# An antibody Fv against a transcriptional regulator

The target is a transcriptional regulator, or possibly one domain of it: MASTPSVSELRRTKFARRLPAELSELAGPAHGTVSLPLHMAWSGLTQFDLERPRLRMSFYRIVLAEGMRDDLVQYLNHDLLISMWPVLRTLISRDIRDTWESAFTELTAHATAVA

The starting Fv, numbered sequentially along each chain: VH: QVQLVQSGAEVKKPGSSVKVSCKASGYTLTFNNIHWVRQAPGQGLEWIGYILPDVGETEYNQKFKDKATITADESTNTAYMELSSLRSEDTAVYYCARNEFGFAYWGQGTLVTVSS VL: DIQMTQSPSTLSASVGDRVTITCSASSSVSAVHWYQQKPGKAPKLLIYTTNNLASGVPARFSGSGSGTEFTLTISSLQPDDFATYYCHQFQKVPFTFGQGTKVEVK

Here is the predicted structure of the unmutated complex.
């Protein structure tokens, strides 16, 4: 039986296991400067000013790629994630994007993108 | 200031291949998220594909899947696009662009002319 | 594939005119980007995510829309604005552009 999962399927399973049950669990800060813990600070940057759109976007890309469930809940803000998603989704790998979009209809609700 | 510099114009015969380079320089956090776009003479913009060098992920417009191969070299901050089995309809200007909040940074373009 | 259709294809206008270009998607998209291109030059980002001005873009440019219908507006056309304009969807691969709208001197 050809049931061996592809690399993409393995990555999607990994990311799916990290997801919160609901986006409302994301309780991260919306303002100020945040510090990445060392286990996620691969680039060398540990401080991110959330008021600066480029730094905020970089912070979210890192947390989505490297964060465990508790990291996601602690560092990502529910409203910011939704508002940033139209651009953020083009900056992350497709396995991350597809996993989150499959799990959360709020991220695929095109009718609300005007705001 | 991010700057994308592409290799020079190429004149190629049908059936041959060409490799276009796109070197990034300037202040940037990481070399990532490079897209390729073509523009045939007198025509509009056509998206070819992208690469995320940090994870090695590529995506292609299905139209170009058997035509274009996108690669990158992180050590030199250079992305490449190779076009194979060239035909006259492949004559176009080929741009690289970096995605952030849209394609804010574009290379100057590389004209590839395919003629017998 | 999501088809992006711009209207009009060509627009004749005078300096000072209000110019409106529309972009229609074949299925719903979260947002679009808008680009300006002059002959022999690479495209230049004008508007990202439907309604945000890119760095250095004059305030006479604005964007709006949602779902399948998007608009680029130039409130008072200037000589520097005669160019071709493209909308761009980034919802689904392939990330297609509109066919372009050429704004030319009346």
């Amino acid at each position: 039986m050809a049931s061996t999962p592809s690399v993409s399927e393995l990555r999607r399973t990994k990311f799916a296991r990290r997801l919160p049950a609901e986006l409302s669990e994301l309780a991260g800060p919306a303002h100020g400067t945040v510090s990445l813990p060392l286990h996620m600070a691969w680039s060398g940057l540990t401080q991110f000013d959330l008021e600066r759109p480029r730094l905020r976007m970089s912070f979210y890309r890192i947390v989505l790629a490297e964060g465990m469930r508790d990291d996601l809940v602690q560092y990502l803000n529910h409203d910011l994630l939704i508002s940033m998603w139209p651009v953020l989704r083009t900056l992350i790998s497709r396995d991350i994007r597809d996993t989150w979009e499959s799990a959360f209809t709020e991220l695929t609700a095109h009718a609300t993108a005007v705001a | 200031q991010v700057q994308l510099v592409q290799s020079g114009a190429e004149v190629k015969k049908p059936g041959s291949s060409v490799k276009v380079s796109c070197k990034a320089s300037g202040y940037t956090l990481t070399f990532n998220n490079i897209h390729w776009v073509r523009q045939a003479p007198g025509q509009g913009l056509e998206w070819i594909g992208y690469i995320l060098p940090d994870v090695g992920e590529t995506e292609y417009n299905q139209k170009f899947k058997d035509k274009a191969t996108i690669t990158a070299d992180e050590s030199t901050n250079t992305a490449y696009m190779e076009l194979s089995s060239l035909r006259s309809e492949d004559t176009a200007v080929y741009y690289c662009a970096r995605n952030e909040f849209g394609f804010a940074y574009w290379g100057q373009g590389t004209l590839v002319t395919v003629s017998s | 594939d999501i088809q992006m259709t711009q209207s009009p294809s060509t627009l004749s206008a005078s300096v000072g005119d209000r110019v409106t270009i529309t972009c229609s998607a074949s299925s719903s998209v979260s947002a679009v980007h808008w680009y300006q291109q002059k002959p022999g030059k690479a495209p230049k980002l004008l508007i990202y995510t439907t309604n945000n001005l890119a760095s250095g873009v004059p305030a006479r440019f604005s964007g709006s829309g949602s779902g399948t219908e998007f608009t680029l507006t130039i409130s008072s056309l200037q000589p520097d604005d005669f160019a071709t304009y493209y909308c761009h969807q980034f919802q689904k691969v392939p990330f297609t552009f509109g066919q372009g709208t050429k704004v030319e001197v009346k």

Nothing here is measured: all structures and effects on binding are a model's predictions.

## The CDR3 loops and target Thr90

The first candidate combines heavy Y105Q, light S28G and light F90Y, and in predicted binding the advantage goes to the starting design, our reference. Light Phe90 rests against target Pro86 and Thr90. Tyrosine adds a hydrogen bond to the Thr90 backbone but gives up Pro86. Light Gly28 loses the serine's contact with target His110, while heavy position 105 only grazes target Arg54 either way. The lost packing may outweigh the gains, which include heavy Phe31 reaching target Arg61.

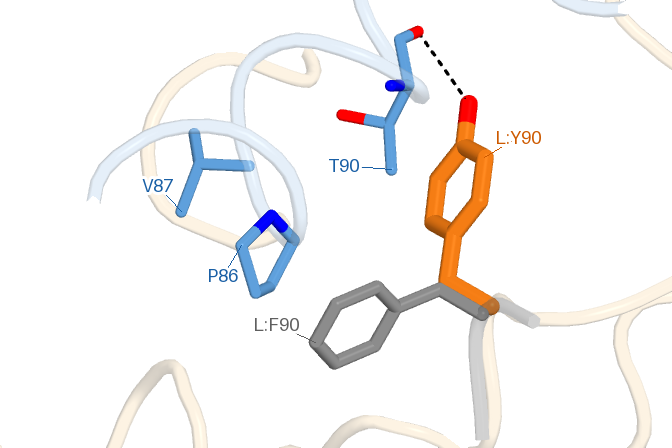
Light F90Y beside target Pro86, Val87 and Thr90, with the old side chain gray, the new one orange and target residues blue. These views use one predicted model apiece and draw its polar contacts as dashes; the text follows the consensus of the predictions, so the two can differ.

The model suggests that heavy N99V with light V29T leaves affinity far lower than before. Heavy Asn99 hydrogen-bonds to target Thr90 and lies against Leu91, whereas light Val29 only brushes target His110. The candidate cannot be placed reliably, so its contacts are unknown. Valine's side chain cannot make that hydrogen bond, which makes N99V the likelier cause.

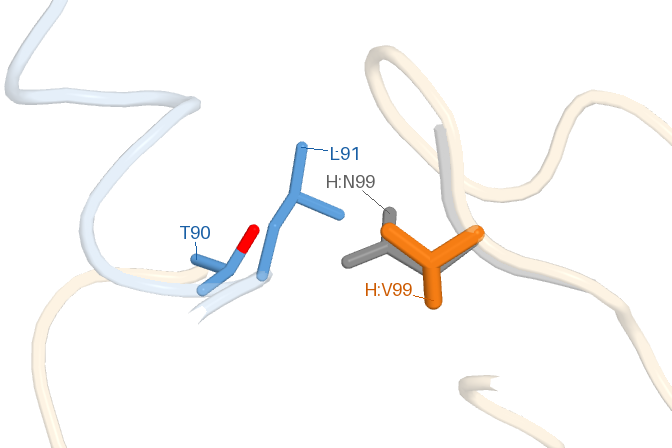
Heavy N99V, overlaid on the reference pose, with target Thr90 and Leu91.

## Around target Arg94 and His110

In this model, heavy E57F and light S30Q appear to leave the Fv much worse at binding, with no dependable pose. Heavy Glu57, in CDR-H2, lies along target Ser93 and Arg94, forming a salt bridge with the arginine and a hydrogen bond to its backbone. A phenyl ring can supply neither bond. Glutamine may also be too long for light position 30, beside target Pro86 and His110, so either change could be responsible.

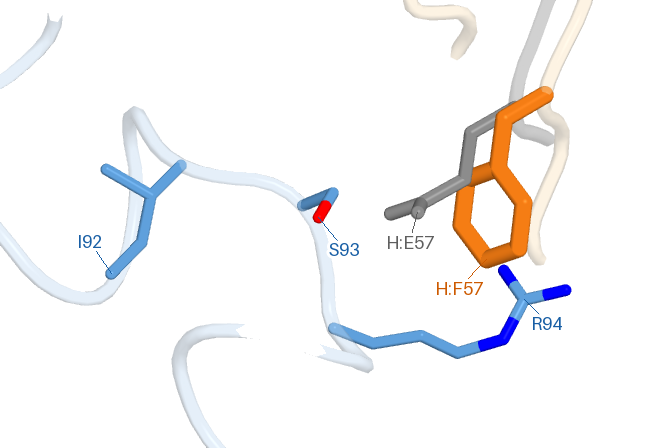
Heavy E57F, overlaid on the reference pose, with target Ile92, Ser93 and Arg94.

What light S30A does, basically, is boost predicted binding. Light Ser30, in CDR-L1, touches target Pro86 and hydrogen-bonds through its backbone to His110. Alanine keeps Pro86 and trades that bond for packing against His110, which light Ser28 lets go. A small nonpolar group probably suits the space beside these rings better than a hydroxyl, which costs energy to strip of water. This candidate becomes the reference.

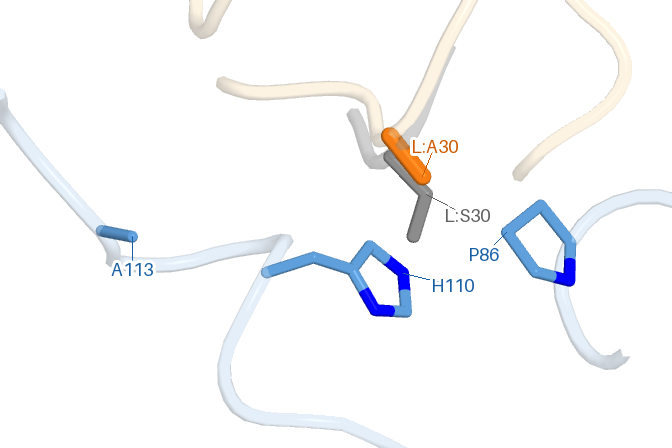
Light S30A with target Pro86, His110 and Ala113.

## From target Pro86 to Arg54

The candidate with heavy T28F, heavy N32G and light F90I is predicted to bind less avidly than the reference. Light Ile90 keeps target Thr90 and makes a backbone hydrogen bond to Arg89, but like tyrosine it loses Pro86. Heavy Asn99 regains target Leu91. Neither heavy change alters a firm contact, since position 28 has none and position 32 merely skims target Arg61. Losing Pro86 is a plausible cost, although glycine could also loosen CDR-H1.

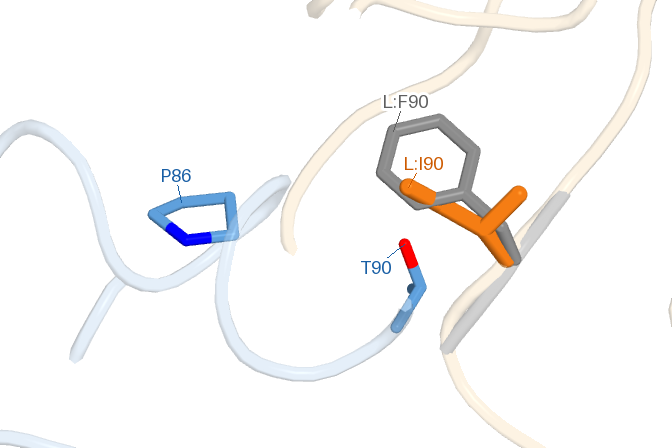
Light F90I with target Pro86 and Thr90.

Heavy Y50F, heavy E100W and light S28T versus the reference: a large predicted advantage to the reference. Heavy Glu100, in CDR-H3, forms a salt bridge with target Arg54, and tryptophan replaces its charge with bulk. Light Ser28 by now touches target Ala111 and hydrogen-bonds to its backbone, while heavy Tyr50 sits at the fringe of Arg94 and Arg97. With no trustworthy pose to inspect, the missing salt bridge is only the leading suspect.

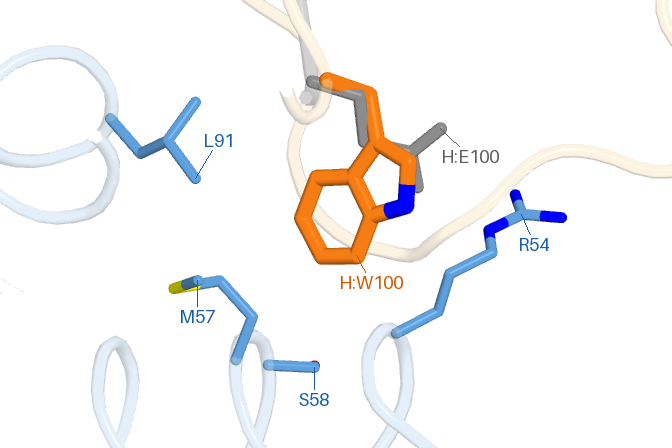
Heavy E100W, overlaid on the reference pose, with target Arg54, Met57, Ser58 and Leu91.

The model suggests that heavy T28Q with light F95W raises affinity. Light Phe95, in CDR-L3, has no lasting hold on the target, but the larger tryptophan reaches target Thr90 as light Phe90 withdraws from it. Heavy position 28 stays out of contact. The indole probably fills space that phenylalanine leaves open, though the two changes are not tested apart. Both pass into the new reference.

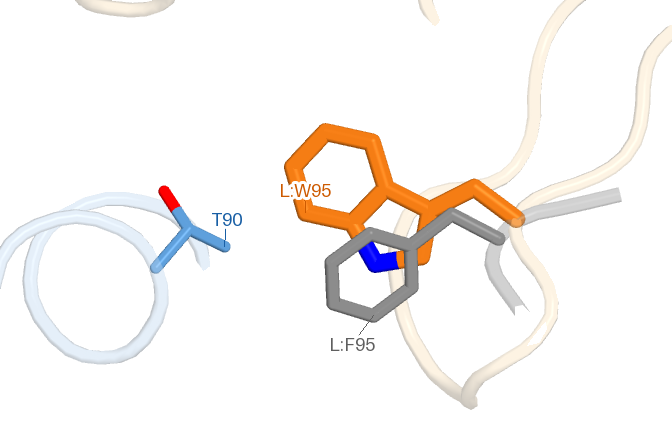
Light F95W with target Thr90.

## Light CDR-L1 and CDR-L2, and heavy CDR-H2

In this model, light V32I appears to leave the Fv no better or worse at binding. Neither valine nor isoleucine at this CDR-L1 position engages the target, so the extra carbon seems to have nothing to press against there. The reference keeps valine.

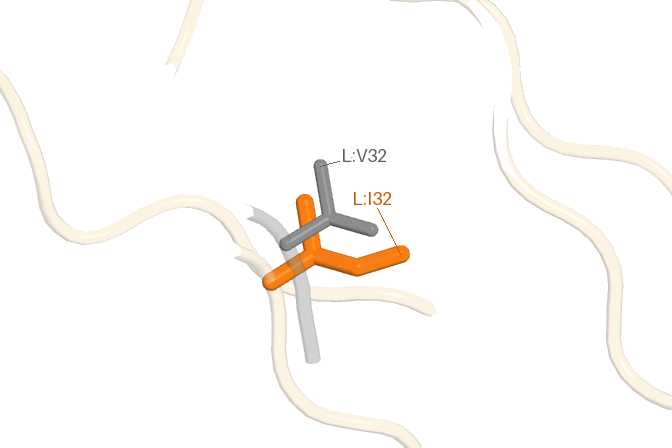
Light V32I, with no target residue near enough to draw.

Heavy G56D together with light N51S basically leaves predicted binding as it was. Heavy position 56, in CDR-H2, makes no persistent contact as glycine or aspartate. Light Ser51, in CDR-L2, just reaches target Val114, and light Gln91 picks up a hydrogen bond and packing with target His110. These additions bring no net benefit, and the reference stands.

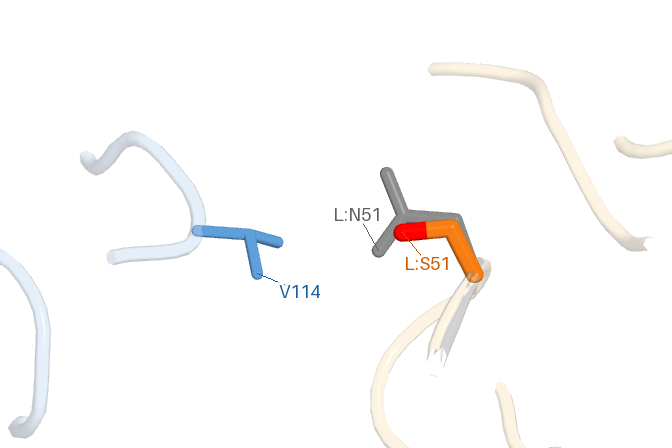
Light N51S with target Val114.

The light N51S mutant, on its own, is expected to bind just as the reference does. This time serine, like asparagine, stays clear of the target, so the earlier brush with target Val114 looks incidental. The change is not kept.

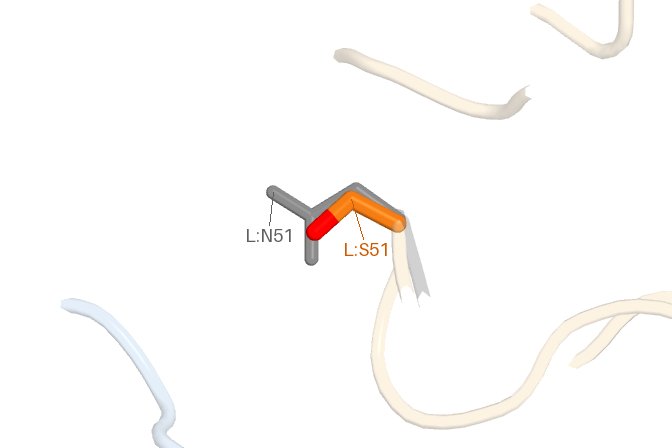
Light N51S alone, with no target residue near enough to draw.

## Heavy CDR-H3 and the surrounding loops

Heavy N99T versus the reference: predicted binding strongly favors the reference. Heavy Asn99's hydrogen bond to target Thr90 disappears, and threonine only glances off Leu91. Because this is a single change, the loss can be assigned to this position. Threonine is polar, but it is shorter and branches near the backbone, much like the valine tried earlier. The site seems to need the reach and geometry of asparagine's amide.

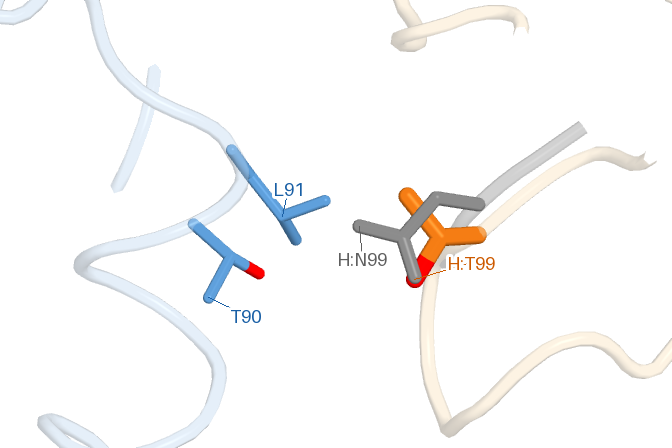
Heavy N99T with target Thr90 and Leu91.

The model suggests that heavy F101M, heavy Y105S and light F90V leave affinity about where it was. Heavy Met101 covers the same target patch as phenylalanine: Pro53, Arg54, Met57 and Val87. Heavy Ser105 drops the hydrogen bond that tyrosine now makes to target Arg54. Light Val90 settles against target Thr90, which Phe90 only skirts in this reference, and heavy Asn99 again meets Leu91. Gains and losses may cancel, but position 101 apparently needs no aromatic ring. The reference is unchanged.

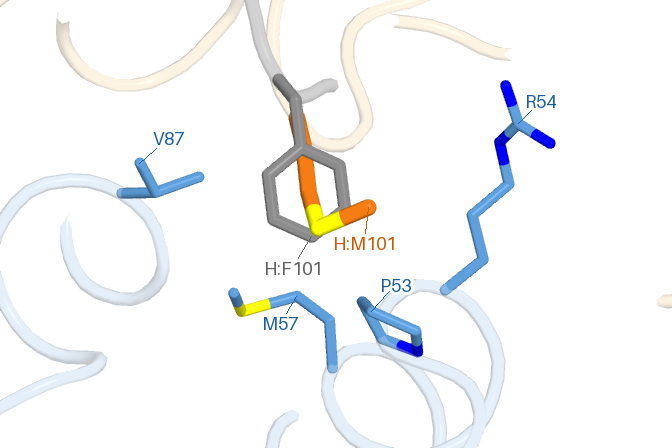
Heavy F101M with target Pro53, Arg54, Met57 and Val87.

In this model, heavy L29I, G56D and F101L appear to make the Fv a better binder. Leu101 holds target Pro53, Arg54 and Met57 but releases Val87, and positions 29 and 56 remain out of contact. New interactions appear elsewhere on the heavy chain: Phe31 meets target Trp42, Asn32 hydrogen-bonds to Arg61, and Val55 lies against Arg11. The loops may be seating differently, though no single change can take the credit. All three enter the new reference.

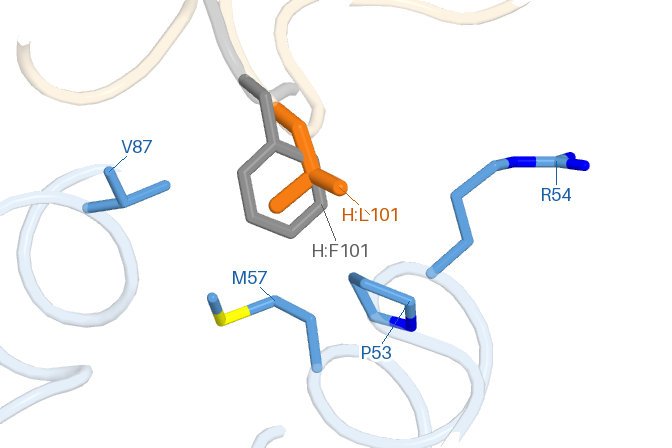
Heavy F101L with target Pro53, Arg54, Met57 and Val87.

What heavy V55E, heavy E100V and light T49W do is sharply reduce predicted binding, and the model finds no convincing pose. In the reference, heavy Val55 touches target Arg11, heavy Glu100 pairs with Arg54, and light Thr49 sits against Val87. Tryptophan may crowd Val87, and any attraction between Glu55 and Arg11 fails to rescue the candidate. As with E100W, a steep drop accompanies loss of the salt bridge, again alongside other changes.

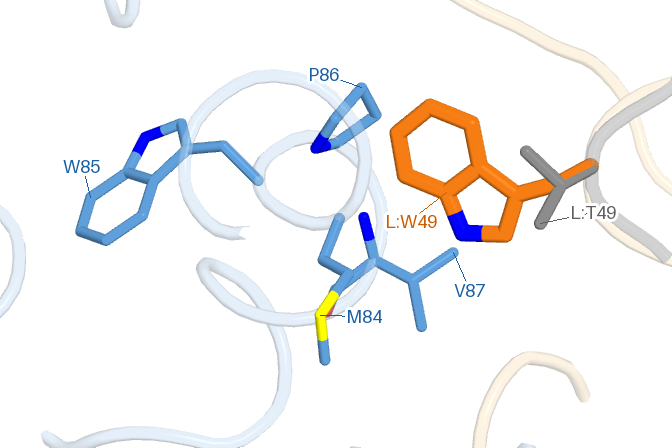
Light T49W, overlaid on the reference pose, with target Met84, Trp85, Pro86 and Val87.

The light F90Y and Q91N mutant is predicted to bind less avidly than the reference. Light Phe90 now lies against target Pro86 and Val87, and tyrosine keeps only Val87. Light Asn91 preserves the backbone hydrogen bond to target Arg89 but, being shorter than glutamine, no longer reaches Ala111. Either loss of packing could explain the decline, and neither change is kept.

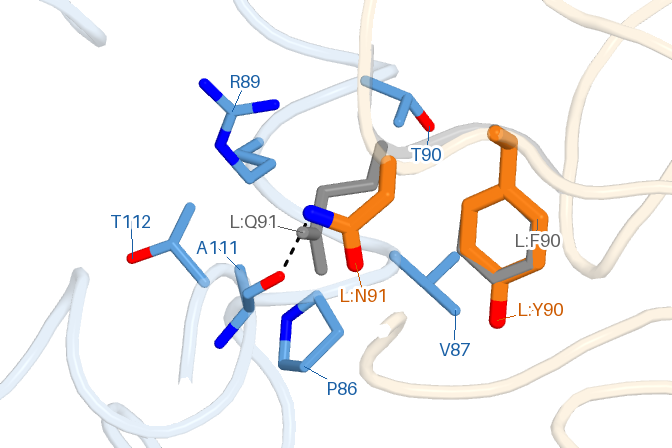
Light F90Y and Q91N with target Pro86, Val87, Arg89, Thr90, Ala111 and Thr112.

## The whole interface

The best design carries heavy T28Q, L29I, G56D and F101L with light S30A and F95W. Its modelled interface is confident, and it is predicted to bind far better than the starting Fv.

Its sequence is: VH: QVQLVQSGAEVKKPGSSVKVSCKASGYQITFNNIHWVRQAPGQGLEWIGYILPDVDETEYNQKFKDKATITADESTNTAYMELSSLRSEDTAVYYCARNELGFAYWGQGTLVTVSS VL: DIQMTQSPSTLSASVGDRVTITCSASSSVAAVHWYQQKPGKAPKLLIYTTNNLASGVPARFSGSGSGTEFTLTISSLQPDDFATYYCHQFQKVPWTFGQGTKVEVK

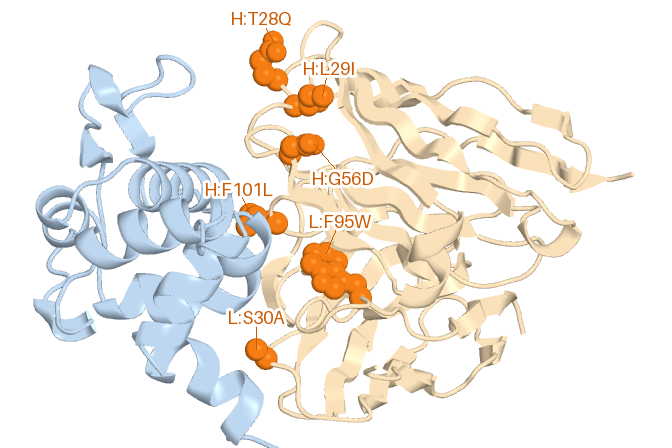
The final complex, with the target pale blue, the Fv pale orange and side chains that differ from the start as orange spheres.

The predictions favor a binder that keeps its polar anchors. The clearest is heavy Asn99, which hydrogen-bonds to target Thr90, as does heavy Asn33 to that residue's backbone. Target arginines call for acidic partners: heavy Glu100 at Arg54, and heavy Glu57 and Glu59 at Arg94, where the heavy Thr58 backbone also binds. Heavy Phe31, Asn32 and Val55 extend the interface to target Trp42, Arg61 and Arg11.

Around these anchors, the model prefers nonpolar side chains of the appropriate size. That means a small alanine at light 30 against target Pro86 and His110, probably a large tryptophan at light 95 against Thr90, and a hydrophobic residue such as leucine at heavy 101 over Pro53 and Met57. Light Phe90 and Gln91 are worth keeping for their packing against target Pro86, Val87 and Ala111.

The predictions argue most directly against short, branched residues at heavy 99. On evidence from combined changes, they also discourage hydrophobic replacements for heavy Glu57 or Glu100, tyrosine or isoleucine at light 90, and added bulk at light 30 or 49. Conservative swaps at light 32 and 51 offer no predicted gain.